# Binder substitutions against pyridoxine 5'-phosphate synthase

Our target is pyridoxine 5'-phosphate synthase from Bacteroidota.

Target sequence: MTLVPDAPDALTSNAGWDCIKHASFLTEVLNTFRSKGIRTSLFIETDNKQIEQAAKLGTDRVELYTGPYAERYPKEPATAIKPYIQAAETARKNGLSVNAGHDLNLHNLPLFYRSIPFTEEVSIGHALMVDALLMGLENSIKSYKNCLK

Starting minibinder sequence: QHEVRLVVRFPVRLRFPDGVIYPFELIFDLDGDDTSRFVAILSLLRPLDDESPQAWVLDGPPVSKVYPASAIRTQDDFRAIARELADEHLRQ

Co-folded model of the target and the binder:
Amino acid sequence: MTLVPDAPDALTSNAGWDCIKHASFLTEVLNTFRSKGIRTSLFIETDNKQIEQAAKLGTDRVELYTGPYAERYPKEPATAIKPYIQAAETARKNGLSVNAGHDLNLHNLPLFYRSIPFTEEVSIGHALMVDALLMGLENSIKSYKNCLK
Amino acid sequence: QHEVRLVVRFPVRLRFPDGVIYPFELIFDLDGDDTSRFVAILSLLRPLDDESPQAWVLDGPPVSKVYPASAIRTQDDFRAIARELADEHLRQ
């Protein structure tokens, strides 16, 4: 289960947890999920201090917030991916599994996955459904799966 | 060879017969080999407790169903799937 710091009625998340500020709250929540045998993932930005703190709090995974990547990718793809490579390696070094979403699309996903091939899950947001309206859902699924080869 | 899971996640708010709007998470699990079908999973959300308004948990077991990829042709089809699964949630 991925924890996000936004209200549940928001259409998309636009910020990761501040795991330092909310350490006591997150520790309690993560312990509760652990006691129920539920694996956890924290939605987090590419700040190494935040990722290291997330590991100390005992989450199983982090989900890297890809909004900044998607925004920068069209103009400067190498600059866009660099913080994500660093963050993903920090997470792995600290024993965390890495997920990513939700701003990934057919254009930016290949570079993301080639750069961080140990990514366990990608969560696509609205982009896949827009693609499905244009090419059909089955073709859209095939196209996204092809980005992950 | 690494396998990566492909999902789509949507926050969804649905009105129940009592007039109250409830928060759900809709997931399309696209990980299967058969690209002509997908699994839709709807989970009712509730706050973890009164003292943790930013933490949400599943309220009961999620409801899931397999759909053909052709079930999604327009924007309204996504909401129709969410409503169908929400109605099944009420029958639990």

Every structure and binding effect we discuss is computed, and none is measured.

1. We begin with two binder substitutions, Arg5Lys and Gln54Arg. Arg5, on the first strand, pairs with the backbone of target Glu120 and Val122 and forms a salt bridge with Glu121, while loop residue Gln54 grazes target Val4 and Trp17. Predicted binding is about the same. Lys5 keeps the backbone bonds without the salt bridge, and Arg54 stays peripheral, suggesting that this bridge is dispensable. The starting sequence remains our working design.

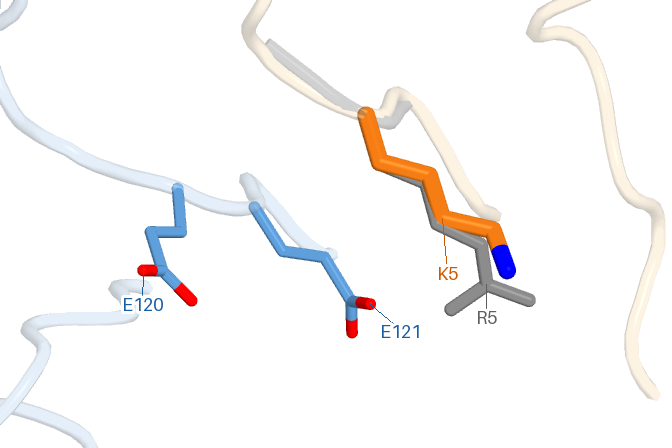
Arg5Lys beside target Glu120 and Glu121, with the old side chain gray, the new one orange and target residues blue. Each close-up shows one of several predicted models, with close polar atoms joined by dashes; a bond that most other predictions lack is treated as absent in the text.

2. Val7Arg changes a first-strand residue that rests against target Glu121 and Ser123 and pairs with the backbone of Val122 and Ile124. Computed binding holds steady, so we keep valine. Arg7 preserves the pairing but loses the Ser123 contact, while binder Arg9 gains a salt bridge to target Glu63. The backbone may matter more here than the side chain.

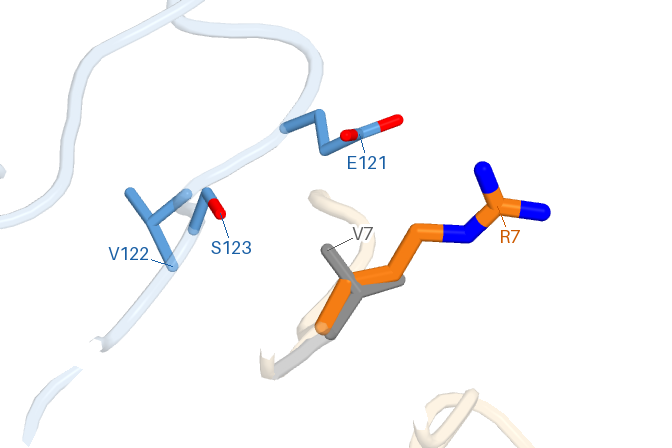
Val7Arg with target Glu121, Val122 and Ser123.

3. This mutant combines two loop substitutions, His2Tyr and Thr35Trp. His2 hydrogen-bonds to target Tyr113 and the Pro117 backbone; Thr35 hydrogen-bonds to target Glu138 and lies against Ile141, Lys142 and Lys145 on the same helix. Predicted binding is far weaker, and we drop the pair. The binder can no longer be placed reliably, so we have no new contacts to inspect. Bulky rings may disrupt these polar sites, but we cannot single out either substitution.

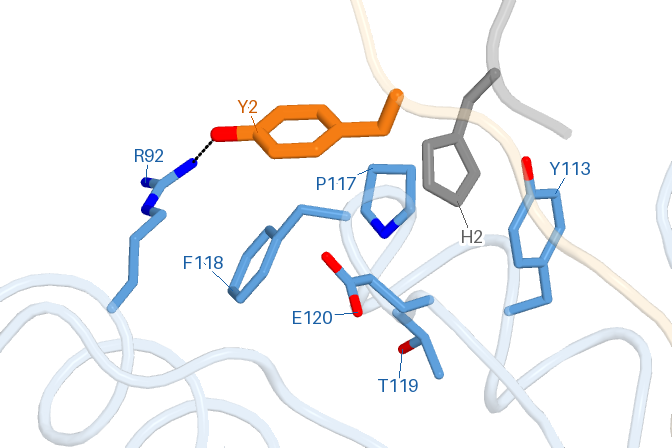
His2Tyr with target residues including Tyr113, Pro117 and Phe118.

4. Next is Asp49Arg, in a binder loop where the aspartate sits near another negative charge, target Glu28. The substitution is predicted to strengthen binding. Arg49 now lies against target Phe25, as does binder Pro53. Relief of charge repulsion probably helps the loop settle against that ring. Arg49 enters the working design.

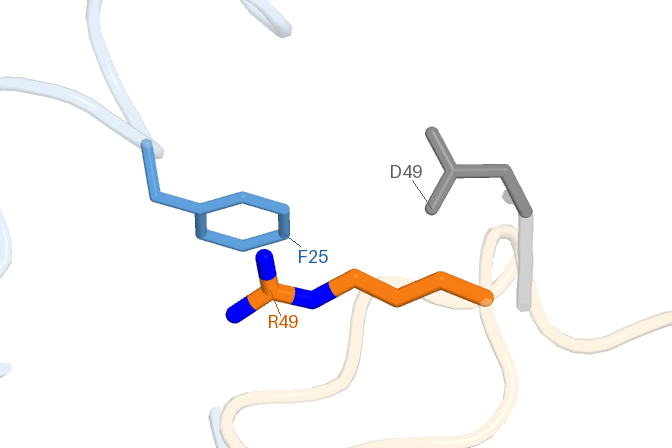
Asp49Arg near target Phe25, with the old binder laid onto the new pose.

5. Leu58Pro alters the binder's fourth strand, where leucine contacts target Met1. The predicted effect is neutral, and the working design stays as it is. Proline also reaches Met1. Elsewhere, binder Pro11 gains contact with target Asp9, while binder Arg9 loses its backbone bond to target Ile124, changes that may offset each other.

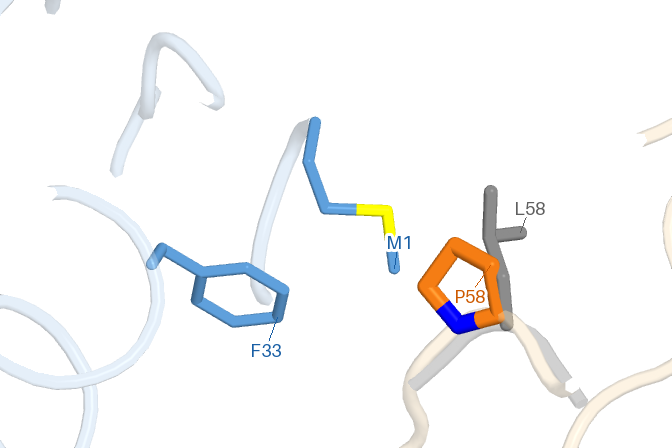
Leu58Pro with target Met1 and Phe33.

6. Now we pair Arg5Lys with Arg9Asp on the first strand. Both arginines form salt bridges with target Glu121, and Arg9 also bridges to target Glu63. Computed binding goes down, so both arginines stay. The mutant keeps its backbone pairing, and its Asp9 hydrogen-bonds to target His102, but those salt bridges vanish. Since mutant 1 tolerates Lys5, the likelier culprit is Arg9Asp, which brings a negative charge toward the glutamates, though we do not see it alone.

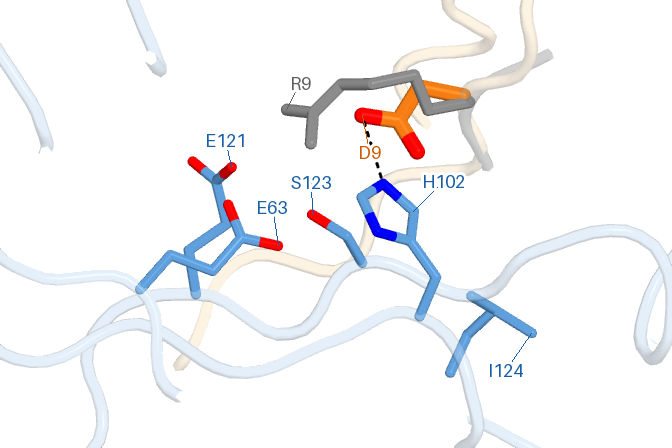
Arg9Asp with target Glu63, His102, Glu121, Ser123 and Ile124.

7. Pro53Gly replaces a rigid loop residue that nestles against target Trp17, His22 and Phe25. Predicted binding hardly moves. Glycine only skims His22 and Phe25, and binder Leu48 and Arg49 lose their contacts with target Val29 and Phe25. In possible compensation, binder Asp50 meets Phe25 and binder Ser52 makes a backbone hydrogen bond to His22. We keep proline.

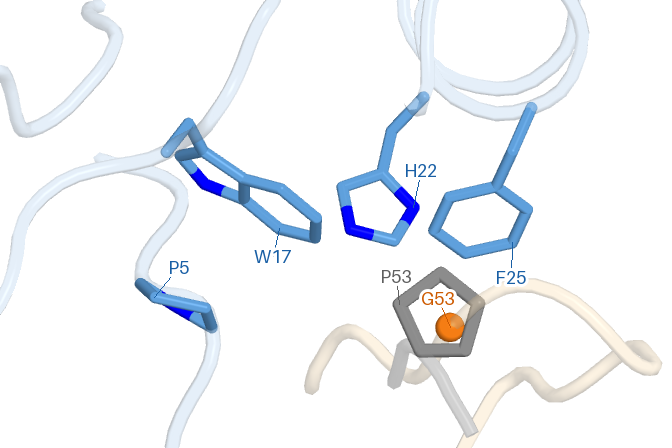
Pro53Gly with target Pro5, Trp17, His22 and Phe25.

8. Here Asp31Asn accompanies Leu58Pro. The backbone of loop residue Asp31 hydrogen-bonds to target Lys145, and Leu58 touches target Met1. Together they are expected to help, and both join the working design. Asn31 keeps its bond, and Pro58 reaches target Phe33 as well as Met1. Binder His2 gains contacts with target Phe118 and Thr119, while binder Leu30 leaves target Leu128. Leu58Pro alone is neutral in mutant 5, which points to Asn31 or the combination, although the contacts at position 31 do not explain why.

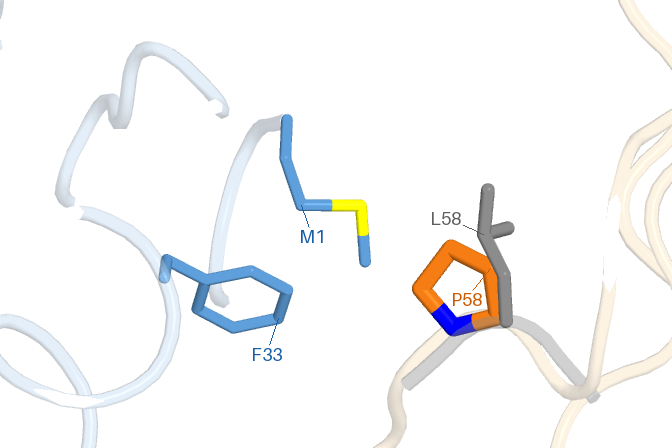
Leu58Pro beside target Met1 and Phe33.

9. Val8Gly removes a first-strand side chain that sits against target Ile124 and Leu128. Computed binding goes up. Glycine makes little contact itself, but binder Phe10 now reaches target Gly125 and Leu128, and binder Ser52 hydrogen-bonds to target Asp6. Binder Pro53 and Pro58 lose touch with target Phe25 and Phe33, respectively. Removing valine may give Phe10 room to settle closer. We carry Gly8 forward.

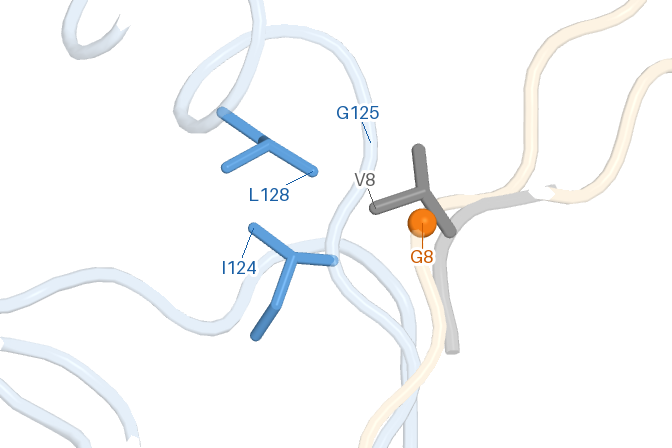
Val8Gly with target Ile124, Gly125 and Leu128.

10. We now take Arg5Lys alone. Arg5 still pairs with the backbone of target Glu120 and Val122 and forms its salt bridge with Glu121. Predicted binding is essentially unchanged. Lysine loses the bridge but keeps the other contacts, supporting the idea that this charge pair adds little. The working design retains arginine.

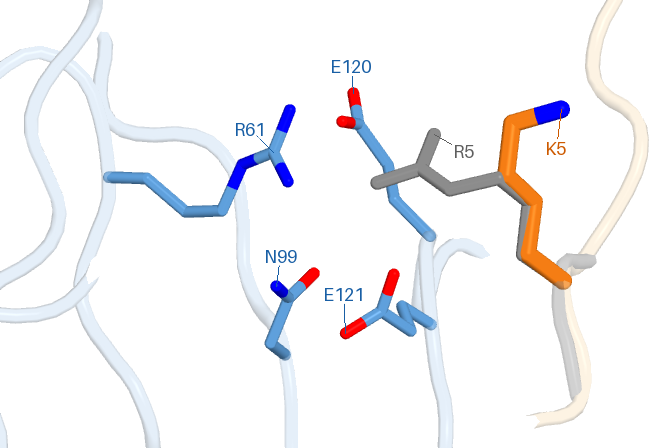
Arg5Lys with target Arg61, Asn99, Glu120 and Glu121.

11. Phe78Leu takes us to the binder's helix, where phenylalanine touches target Met129. The substitution is expected neither to help nor to hurt, and we leave it behind. Leucine keeps the contact, and binder Ile72 joins it against Met129, so a smaller hydrophobic side chain seems sufficient.

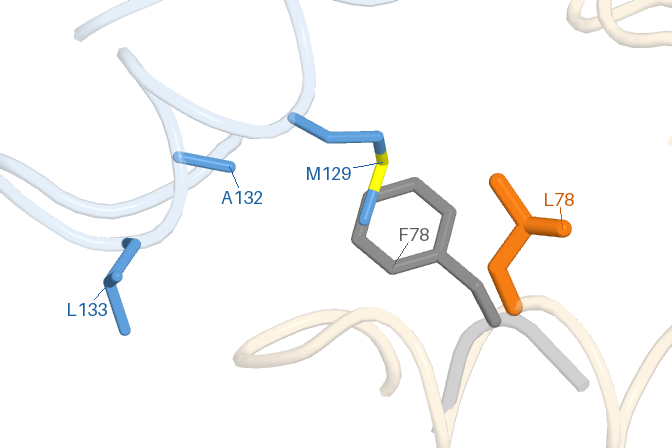
Phe78Leu with target Met129, Ala132 and Leu133.

12. Ala69Val enlarges a loop residue facing Leu137 and Glu138 on a target helix. Computed binding stays level. Valine meets the same residues, so its extra methyl groups apparently find nothing more to grip. Alanine stays.

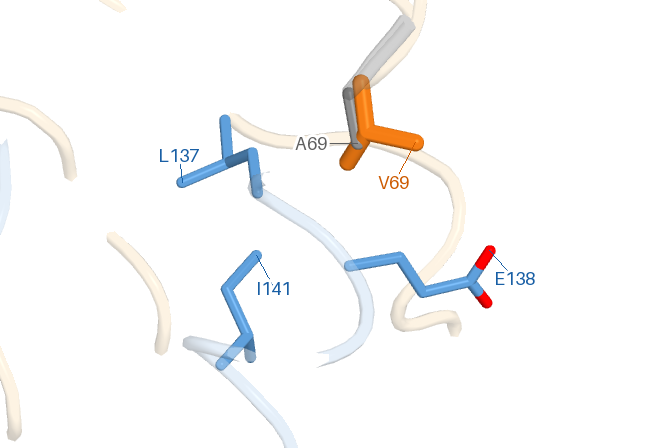
Ala69Val with target Leu137, Glu138 and Ile141.

13. With Pro11Ala we return to the first strand, where proline only brushes target Pro8. We see no real change in predicted binding. Alanine makes fuller contact with Pro8, but that gain seems too small to matter, and the working design keeps proline.

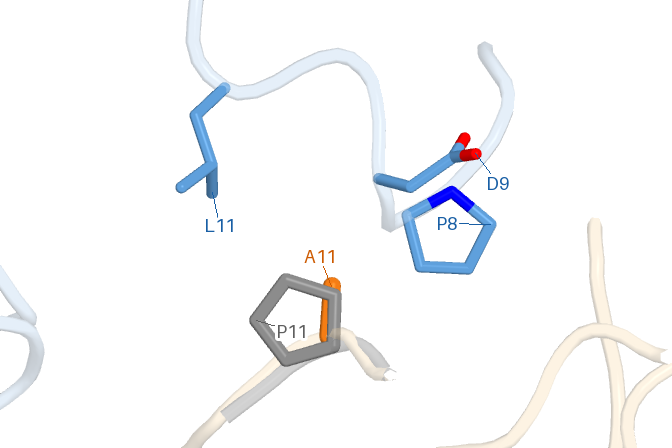
Pro11Ala with target Pro8, Asp9 and Leu11.

14. His2Arg changes the loop residue that now leans on target Phe118 and hydrogen-bonds to the Thr119 backbone. The predicted effect is negligible, so histidine stays. Arginine finds no consistent partner on the target, which suggests that the histidine's contacts contribute little in this design.

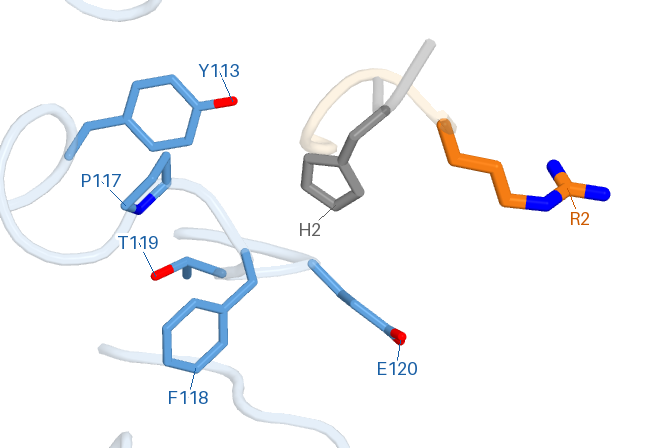
His2Arg with target Tyr113, Pro117, Phe118, Thr119 and Glu120.

15. Asp33Leu exchanges a charged loop residue, in slight contact with target Lys145, for a hydrophobic one. Computed binding is much as before. Leucine is just as marginal to Lys145, probably leaving its chemistry little chance to matter. We keep aspartate.

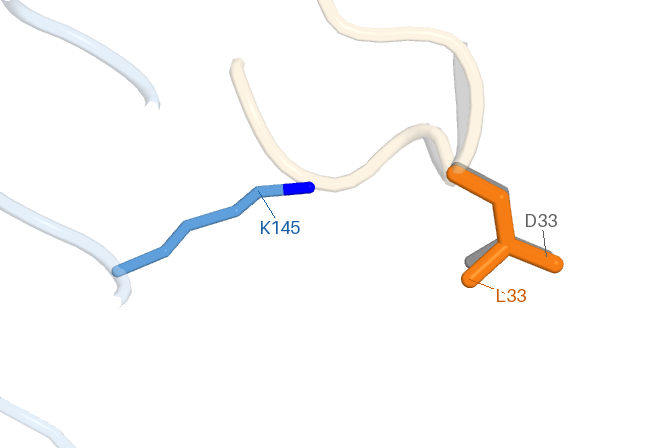
Asp33Leu near target Lys145.

16. Ala55Val alters a loop residue that shares a backbone hydrogen bond with target Pro5 and lies against Trp17 and Phe25. Predicted binding remains comparable, and alanine stays. Valine adds target Leu3 to those aromatic contacts but loses the backbone bond. Binder Gln54 gains a backbone bond to target Asp6, and binder Pro53 trades target Pro5 for Phe25. Meanwhile, binder Ser52 and Arg13 lose their links to target Asp6 and Asp9, so gains and losses may cancel.

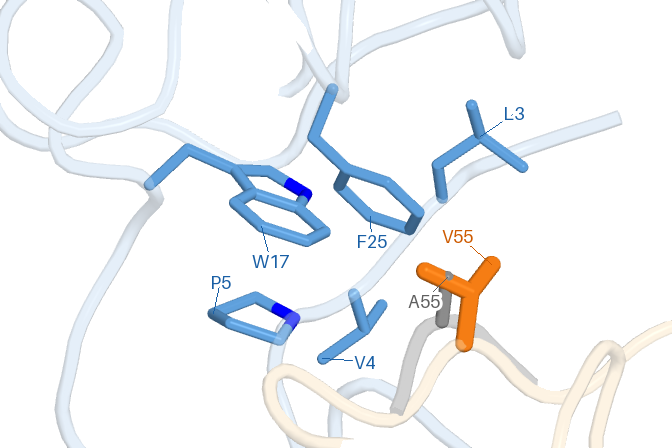
Ala55Val with target Leu3, Val4, Pro5, Trp17 and Phe25.

The highest-ranked design in the series carries Val8Gly, Asp31Asn, Asp49Arg and Leu58Pro, and its predicted binding is far stronger than that of the start.

Final sequence: QHEVRLVGRFPVRLRFPDGVIYPFELIFDLNGDDTSRFVAILSLLRPLRDESPQAWVPDGPPVSKVYPASAIRTQDDFRAIARELADEHLRQ

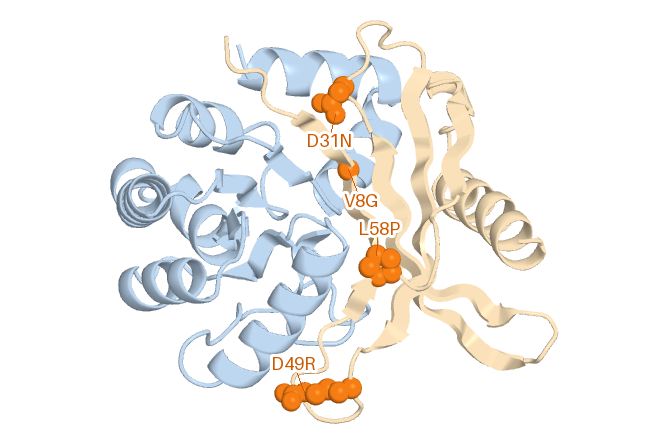
The final complex, with the target pale blue, the binder pale orange and side chains that differ from the start as orange spheres.

So what does this target want from a binder? The predictions favor a strand whose positions 5, 7 and 9 pair with the backbone of target Glu120, Val122 and Ile124. On that binder strand, position 5 accepts arginine or lysine, and position 7 valine or arginine. Glycine is preferred to valine at 8, apparently letting the ring of Phe10 lie against target Gly125, Leu128 and Met129. Position 9 appears to want a positive side chain facing the target's glutamates.

Around the strand, the predictions favor binder Arg49 against target Phe25, and Asn31 together with Pro58. The binder loop from Leu30 to Thr35 holds the target helix bearing Glu138 and Lys145, while binder Pro53 to Trp56 meet target Pro5 to Pro8 and nearby aromatic rings. Binder positions 55, 69 and 78 make hydrophobic contacts and tolerate modest changes in size.

The predictions disfavor acidic side chains near target glutamates, at binder position 49 and probably at 9. Above all, they disfavor putting tyrosine at position 2 and tryptophan at 35 together.